The target, the ferric uptake regulation protein: MTKEDVKLKVRDILTGYLEIYNHRKTSERFAILDAVYDMKGHFSIDELKDKLEGENFHVSRATLYNTMRLFIEMRLVVRHRFIGQTKYEGSYNNDMHVHQICTMCGKVVDIDSPEIAGVINEAKLSKFRKDGFSLYIYGICARCQANLSRQRNKIKQQKQKKANGKRKS

The starting minibinder: QRERQARAALKFFRREFSARDRRELWRQMARESPGARRYADSGGSVDEQLFLAVRSGALPLDLFFRIIRNFRR

The predicted pose of the binder on its target:
């Protein structure tokens, strides 16, 4: 699906939801939804607010939080609680992302892996209809691995100095 | 309140999907909701079965939207 096709589909879903639950179809809700699906990658509430203000659309943080909660309930937005940061992204037709998270520094790298997505989509689940997925892989990035190697070498050198002094004493 | 929601749900369903897609979607909804499944064999059209299932509460609206959201053409 194209980006424009995705935006039309999510607008249709929002319209249906608001009509079925007899909620007002406010221009704010649709403007926020469009902005969400115009964002690239993960974003914070403040980044979303800045984008909307750059388009001369002024909304309070309270309105943004309430609207995002609605979109999360509808599964049009997913909230990620990364280490030390909360980020959001549009979730419709966007479940191919692998989130690579460093447990030491909190760095997040998104990876598109058709191979992993294929395995998950073909996986036999126990009496379950898959709605979608977000995949989080936790580990240690190259920079933090190098830092650990330096610290391990420093401790090893300190232990060797202590052992050598103990034998000579 | 349920009858209004059932009419709105059916209107949205017919607006957004072909008759073929509505049959497939309804089969999946009936598979995943034991209460709704009883309406799948009741006779009448798929649209009537869906309407009755929503009106009765046998098909929860959150399941309705979950299946629609994941549907691929």
């Amino acid at each position: 699906m194209t980006k424009e096709d995705v935006k039309l589909k999510v607008r249709d879903i929002l319209t249906g939801y608001l009509e079925i639950y007899n909620h007002r179809k406010t221009s704010e809700r649709f403007a926020i939804l469009d902005a969400v699906y115009d964002m690239k990658g993960h974003f914070s509430i403040d980044e979303l607010k800045d984008k909307l203000e750059g388009e001369n659309f002024h909304v309070s943080r309270a309105t943004l939080y309430n609207t995002m909660r609605l979109f999360i309930e509808m599964r049009l937005v997913v909230r990620h609680r990364f280490i030390g940061q909360t980020k959001y992204e549009g979730s419709y037709n966007n479940d191919m992302h692998v989130h690579q998270i460093c447990t030491m520094c909190g760095k997040v790298v998104d990876i598109d892996s058709p191979e992993i997505a294929g395995v998950i989509n073909e996986a036999k689940l126990s009496k379950f209809r898959k709605d979608g997925f977000s995949l989080y892989i936790y580990g240690i990035c190259a920079r933090c691995q190098a830092n650990l190697s330096r610290q391990r070498n420093k401790i090893k050198q300190q232990k060797q100095k202590k052992a050598n002094g103990k034998r000579k004493s | 309140q349920r009858e209004r929601q059932a009419r709105a749900a059916l209107k949205f369903f017919r607006r957004e999907f072909s008759a073929r897609d509505r049959r497939e979607l309804w089969r999946q909804m009936a598979r995943e909701s034991p209460g709704a499944r009883r309406y799948a064999d009741s006779g009448g059209s798929v649209d009537e079965q869906l309407f009755l299932a929503v009106r009765s509460g046998a098909l929860p609206l959150d399941l309705f939207f979950r299946i629609i959201r994941n549907f691929r053409r």

The site centred on a target helix carrying Asp12, Gly16, Tyr17, Glu19, Ile20 and Tyr21. The binder's first helix lay along it, with Gln5, Ala8 and Ala9 around target Ile20, while Leu61 and Phe65 approached from its fifth helix. Other binder residues reached target Met74, Arg75, Tyr92, Arg129 and Asp131. All structures and binding outcomes here were computed, not measured.

## Trial 1

The predicted effect of Arg4Val/Leu61Arg/Arg66Phe on affinity was severely detrimental. The variant could not be placed reliably, leaving only the old contacts to reason from. Binder Leu61 had packed against target Ile20 and Tyr21, Arg66 had rested on target Asp131, and Arg4 had grazed target Asn22. Putting a charge into the hydrophobic contact at 61 was a plausible cause, though untested alone.

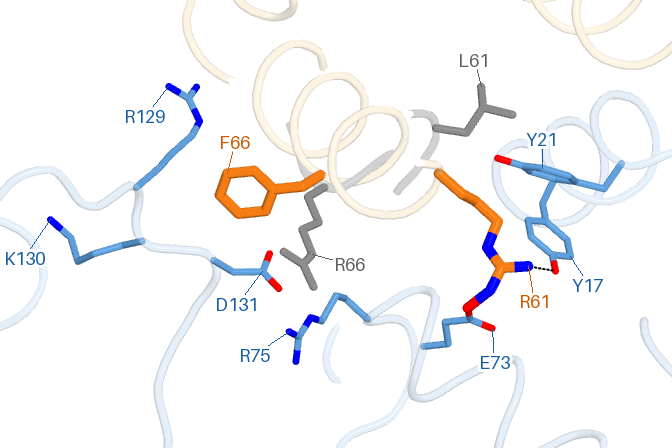
Leu61Arg and Arg66Phe with target Tyr17, Tyr21, Arg75 and Asp131, showing old side chains in gray, new ones in orange and target residues in blue. Throughout, dashed lines are the polar contacts of just the one model drawn; a bond that most other predictions lack is treated as absent in the text.

## Trial 2

With Ala9Tyr/Phe12Trp, predicted binding weakened sharply, and no convincing complex emerged. In the binder's first helix, Ala9 had sat against target Ile20 and Phe12 over target Gly16. Both substitutions added bulk where the helices met, so either might have crowded the interface.

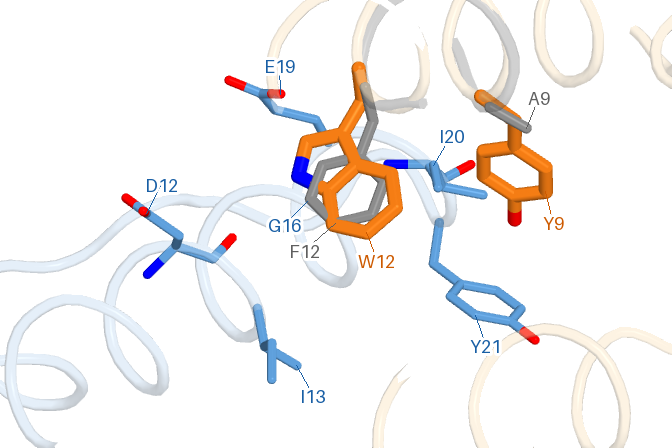
Ala9Tyr and Phe12Trp overlaid on the earlier pose, with target Asp12, Gly16 and Ile20.

## Trial 3

When it came to Phe65Tyr, modelled binding got far worse, with no dependable pose. The binder's phenylalanine had packed against target Gly16, Tyr17 and Ile20. Tyrosine adds only a hydroxyl, which suggested that this niche lacked either room for it or a partner to repay the cost of shedding its water.

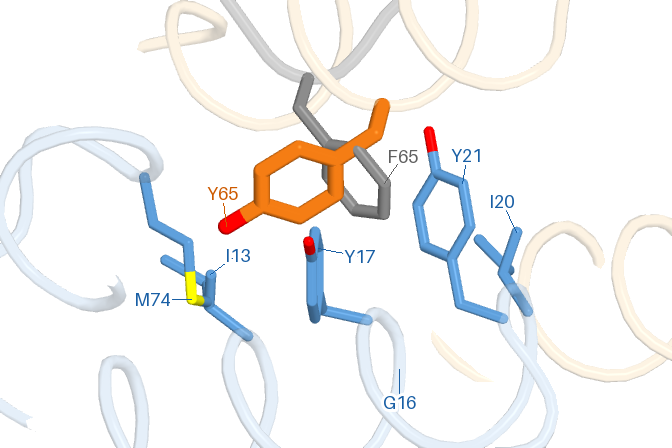
Phe65Tyr with target Gly16, Tyr17 and Ile20.

## Trial 4

The binder with Phe12Trp/Asn70Arg was predicted to outbind the starting design, and became the incumbent. Binder Trp12 still covered target Gly16 and added a hydrogen bond to the backbone of target Asp12, something a phenyl ring cannot donate. Position 70, in the fifth helix, merely exchanged a glancing contact with target Asp131 for one with Arg129.

Elsewhere, binder Arg72 and Arg73 formed salt bridges to target Asp12 and Asp95, respectively, while binder Gln5 stopped packing on target Ile20 and binder Arg69 left target Tyr92. The credit could not be divided, but tryptophan evidently fitted, casting suspicion on Ala9Tyr in trial 2.

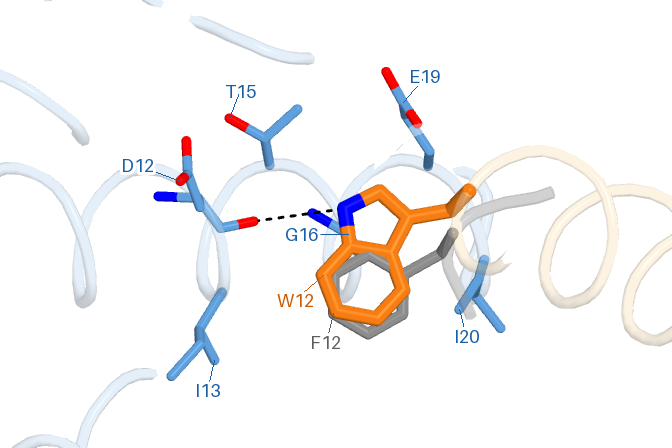
Phe12Trp with target Asp12, Thr15 and Gly16.

## Trial 5

According to the prediction, the Arg15Ile variant bound far worse than the incumbent, and its position on the target was uncertain. Arg15, in the binder's first helix, had formed a salt bridge with target Glu19. Isoleucine offers neither the charge nor the reach, so that pairing was probably an important anchor.

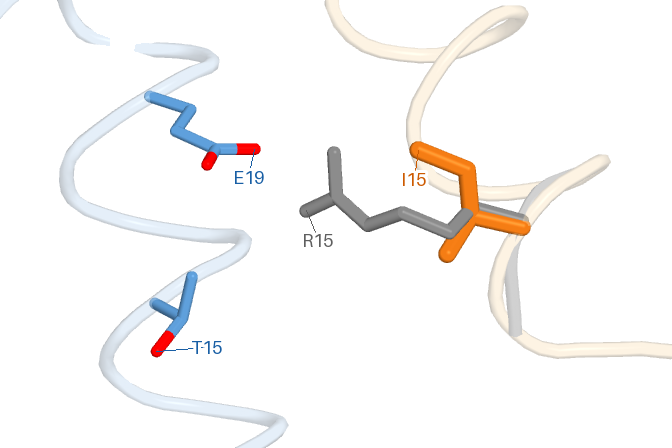
Arg15Ile superimposed on the earlier pose, with target Thr15 and Glu19.

## Trial 6

The expected effect of Gln5Met/Leu61Ala on affinity was strongly detrimental, and the model found no credible docking. Binder Gln5 had only brushed target Ile20 and Tyr21, whereas Leu61 had packed against both. Cutting leucine back to a methyl group seemed the likelier cause, since it would remove most of that hydrophobic cover.

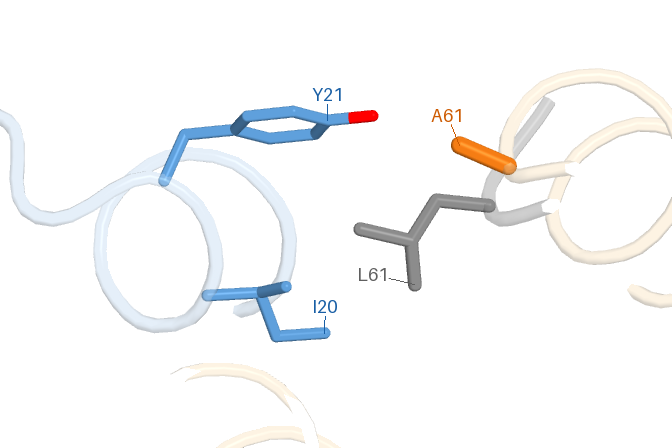
Leu61Ala overlaid on the earlier pose, with target Ile20 and Tyr21.

## Trial 7

With Leu61Arg/Phe65Asp, computed binding fell steeply, leaving no trustworthy structure. Together, the two original binder side chains had covered target Gly16, Tyr17, Ile20 and Tyr21. Charged groups are costly to bury, and this largely nonpolar patch presumably offered little compensation.

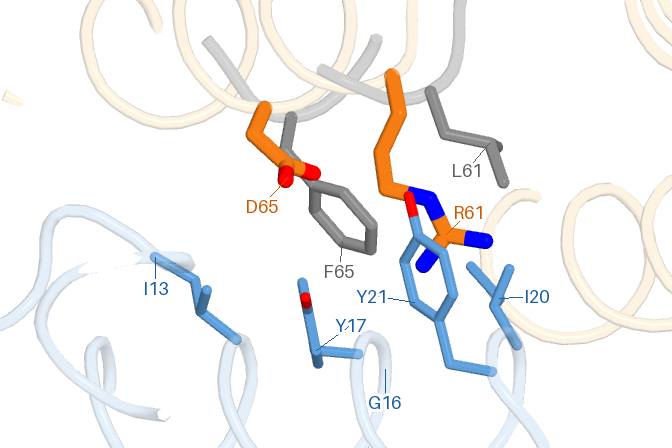
Leu61Arg and Phe65Asp placed on the earlier pose, with target Tyr17, Ile20 and Tyr21.

## Trial 8

As for Ala8Arg/Arg66Asn/Ile67Val, predicted binding got better, and all three substitutions were carried forward. Binder Ala8 had touched only target Ile20; arginine extended along Glu19, Ile20 and Asn22 and hydrogen-bonded to the Ile20 backbone. Binder position 66 traded packing on target Asp131 for a hydrogen bond to target Arg75, while position 67 made no lasting contact before or after.

The salt bridges from binder Arg72 and Arg73 disappeared, as did binder Arg4's contact with target Asn22. Arginine's long stem and polar tip plausibly suited the rim of the hydrophobic patch, although its contribution was not isolated.

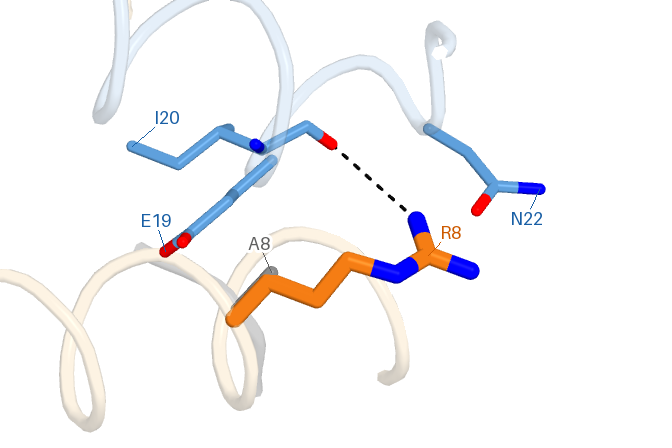
Ala8Arg with target Glu19, Ile20 and Asn22.

## Trial 9

The binder with Glu16Ser outbound the incumbent in the model, and replaced it. Glu16, in the binder's first helix, had pressed a negative charge close to target Asp12. Serine removed that charge and hydrogen-bonded to the aspartate, and binder Trp12 gained a further hydrogen bond to the same residue. Relief of repulsion, the new bonds or both could have explained the gain.

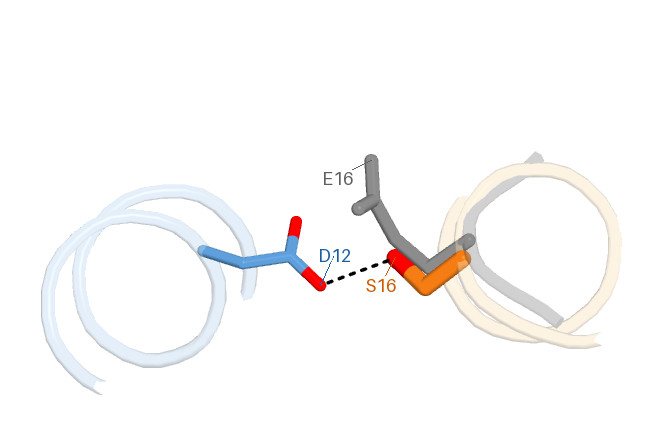
Glu16Ser with target Asp12.

## Trial 10

According to the prediction, the Val54Ile variant bound essentially no differently from the incumbent, which was retained. Neither side chain at this position in the binder's fourth helix made persistent contact with the target. Binder Gln5 resumed packing on target Ile20, without evident benefit.

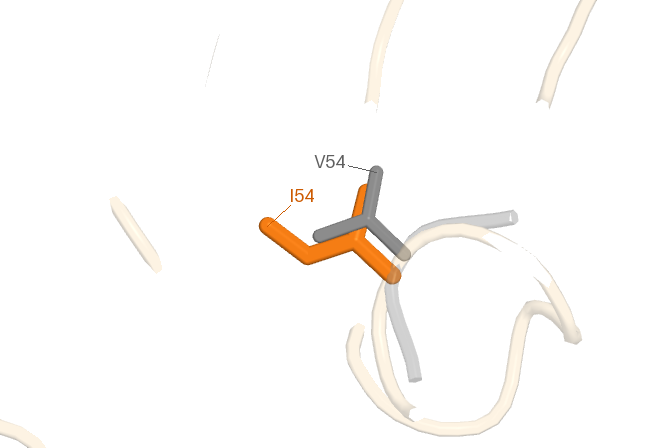
Val54Ile, with no target residue near enough to draw.

## Trial 11

No appreciable effect on affinity was expected from Glu32Gln/Gly43Ala, and the pair was not kept. Glu32, in the binder's second helix, had packed and formed a salt bridge with target Arg129; glutamine only skimmed it. Loop position 43 stayed clear of the interface.

Binder Arg70, which in the incumbent paired with target Asp131, swapped that salt bridge for a hydrogen bond to the Asp131 backbone and moved away from the like charge of Arg129. These peripheral charge interactions were apparently modest or offsetting.

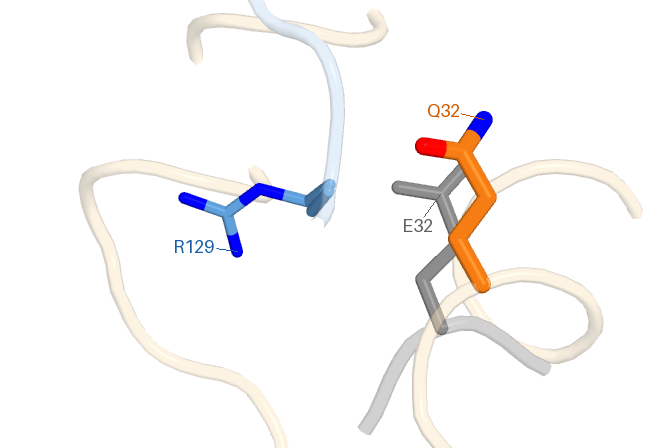
Glu32Gln with target Arg129.

## Trial 12

With Ala9Leu/Glu32Arg/Arg70Gln, predicted binding held roughly steady, and the incumbent stayed. Binder Leu9 packed on target Ile20 as alanine had; binder Gln5 joined it there, while Arg8 and Leu61 lost their packing on that residue. The larger side chain seemed to redistribute contact around Ile20.

Binder Arg32 replaced the salt bridge to target Arg129 with a like-charge approach. Binder Gln70 shed both the bridge to target Asp131 and the unfavorable proximity to Arg129. Again, this charged edge appeared forgiving.

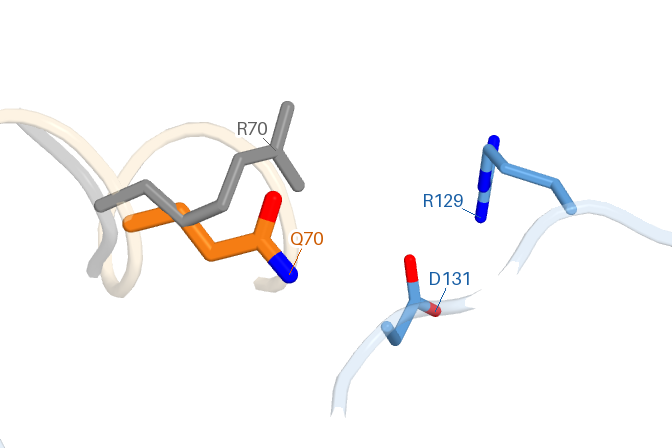
Arg70Gln with target Arg129 and Asp131.

## Trial 13

When it came to Arg72Asp, modelled binding stayed about where it was, so arginine was kept. Arg72, in the binder's terminal loop, had hydrogen-bonded to target Asn93, whereas aspartate found no regular partner. That bond probably contributed little, as is common where water competes readily.

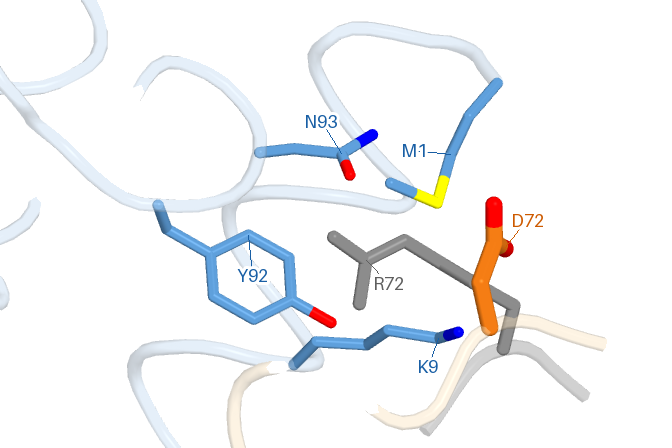
Arg72Asp with target Lys9, Tyr92 and Asn93.

## Trial 14

The binder with Leu61Val/Arg69Asn was predicted to underperform the incumbent. Binder Val61 still packed on target Ile20 and Tyr21. Nearby in the fifth helix, Asn69 preserved the hydrogen bond to the target's Met74 backbone, but left Arg75, giving up both packing and a like-charge contact, and met target Ile13 instead.

Binder Trp12 and Phe65 also reached target Ile13, and binder Gln5 packed on target Ile20. The contacts did not readily explain the decline, though the shorter side chains may have fitted less snugly.

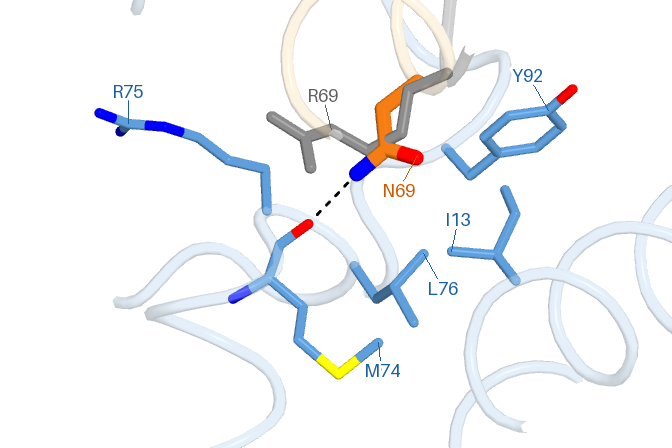
Arg69Asn with target Ile13, Met74 and Arg75.

## Trial 15

According to the prediction, the Arg8Phe/Glu32Val/Ile68Ser variant bound much worse than the incumbent, with no well-defined binding mode. Binder Arg8 had lain along target Glu19, Ile20 and Asn22, making a backbone hydrogen bond that phenylalanine could not supply. Binder Glu32 had paired with target Arg129, and Ile68 had lightly touched target Lys9 and Ile13.

Earlier variants had tolerated losing the Glu32 bridge, so suspicion fell more on a rigid ring at 8 or a polar residue at 68, which might have loosened the binder's own packing.

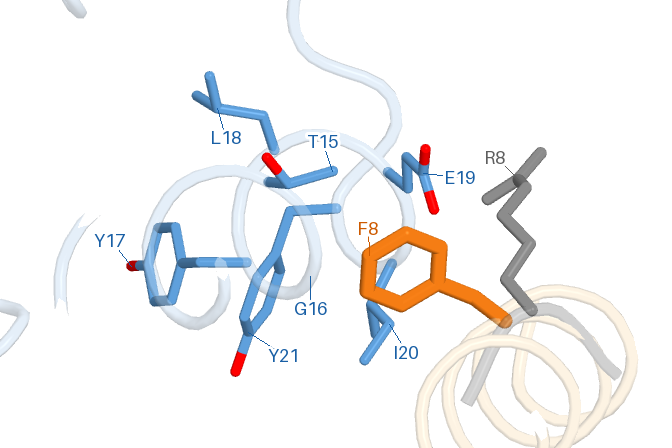
Arg8Phe overlaid on the earlier pose, with target Glu19, Ile20 and Tyr21.

## Trial 16

The computed effect of Ser16Thr on affinity was negligible, and serine remained. Threonine packed against target Asp12 instead of hydrogen-bonding to it, and binder Trp12 also lost a hydrogen bond to that aspartate. Meanwhile, Trp12 gained packing on target Thr15, and the binder's Ile68 backbone bonded to target Lys9. Since threonine did as well as serine, the benefit in trial 9 probably came mainly from removing the negative charge.

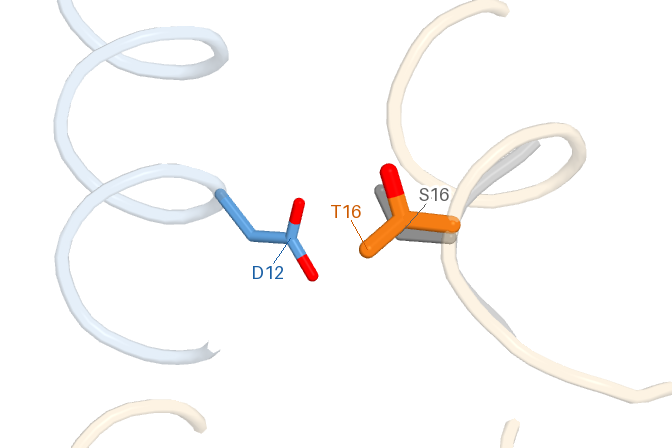
Ser16Thr with target Asp12.

## The final design

The best design was the one from trial 9, carrying Ala8Arg/Phe12Trp/Glu16Ser/Arg66Asn/Ile67Val/Asn70Arg. It was predicted to bind far better than the starting design, through a confidently modelled interface.

Its sequence: QRERQARRALKWFRRSFSARDRRELWRQMARESPGARRYADSGGSVDEQLFLAVRSGALPLDLFFNVIRRFRR

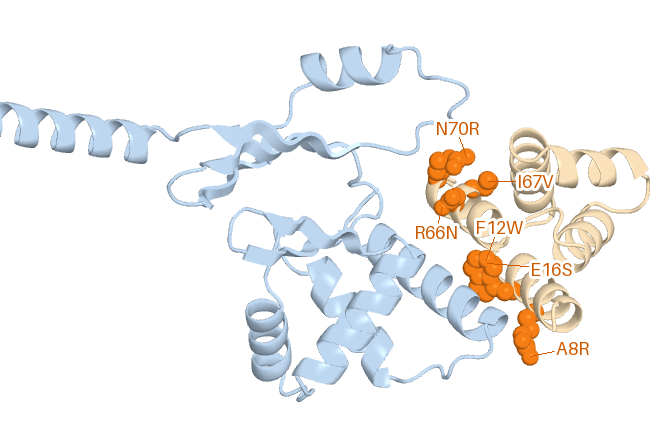
The final complex, with the target in pale blue, the binder in pale orange and side chains differing from the start as orange spheres.

## What this target wants

The predictions favored hydrophobic cover over the target's Gly16, Tyr17, Ile20 and Tyr21, supplied by binder Phe65 and Leu61. Even an added hydroxyl at 65 was poorly tolerated. Every variant that shortened or charged position 61 also fared worse, though each carried other substitutions.

Along the binder's first helix, they favored Arg15 opposite target Glu19 and a small, neutral residue at 16 beside target Asp12. Trp12 over target Gly16 and Arg8 along the rim, both able to hydrogen-bond to target backbone, arrived in combinations that improved predicted binding. Position 9 accommodated alanine or leucine.

Binder Arg69, bonded to the target's Met74 backbone, was the safer choice at its position, while 32, 70 and 72 allowed considerable latitude. The predictions argued against polar groups in the central hydrophobic patch, an acid facing target Asp12, loss of the salt bridge to target Glu19 and, more tentatively, aromatic bulk at binder positions 8 and 9.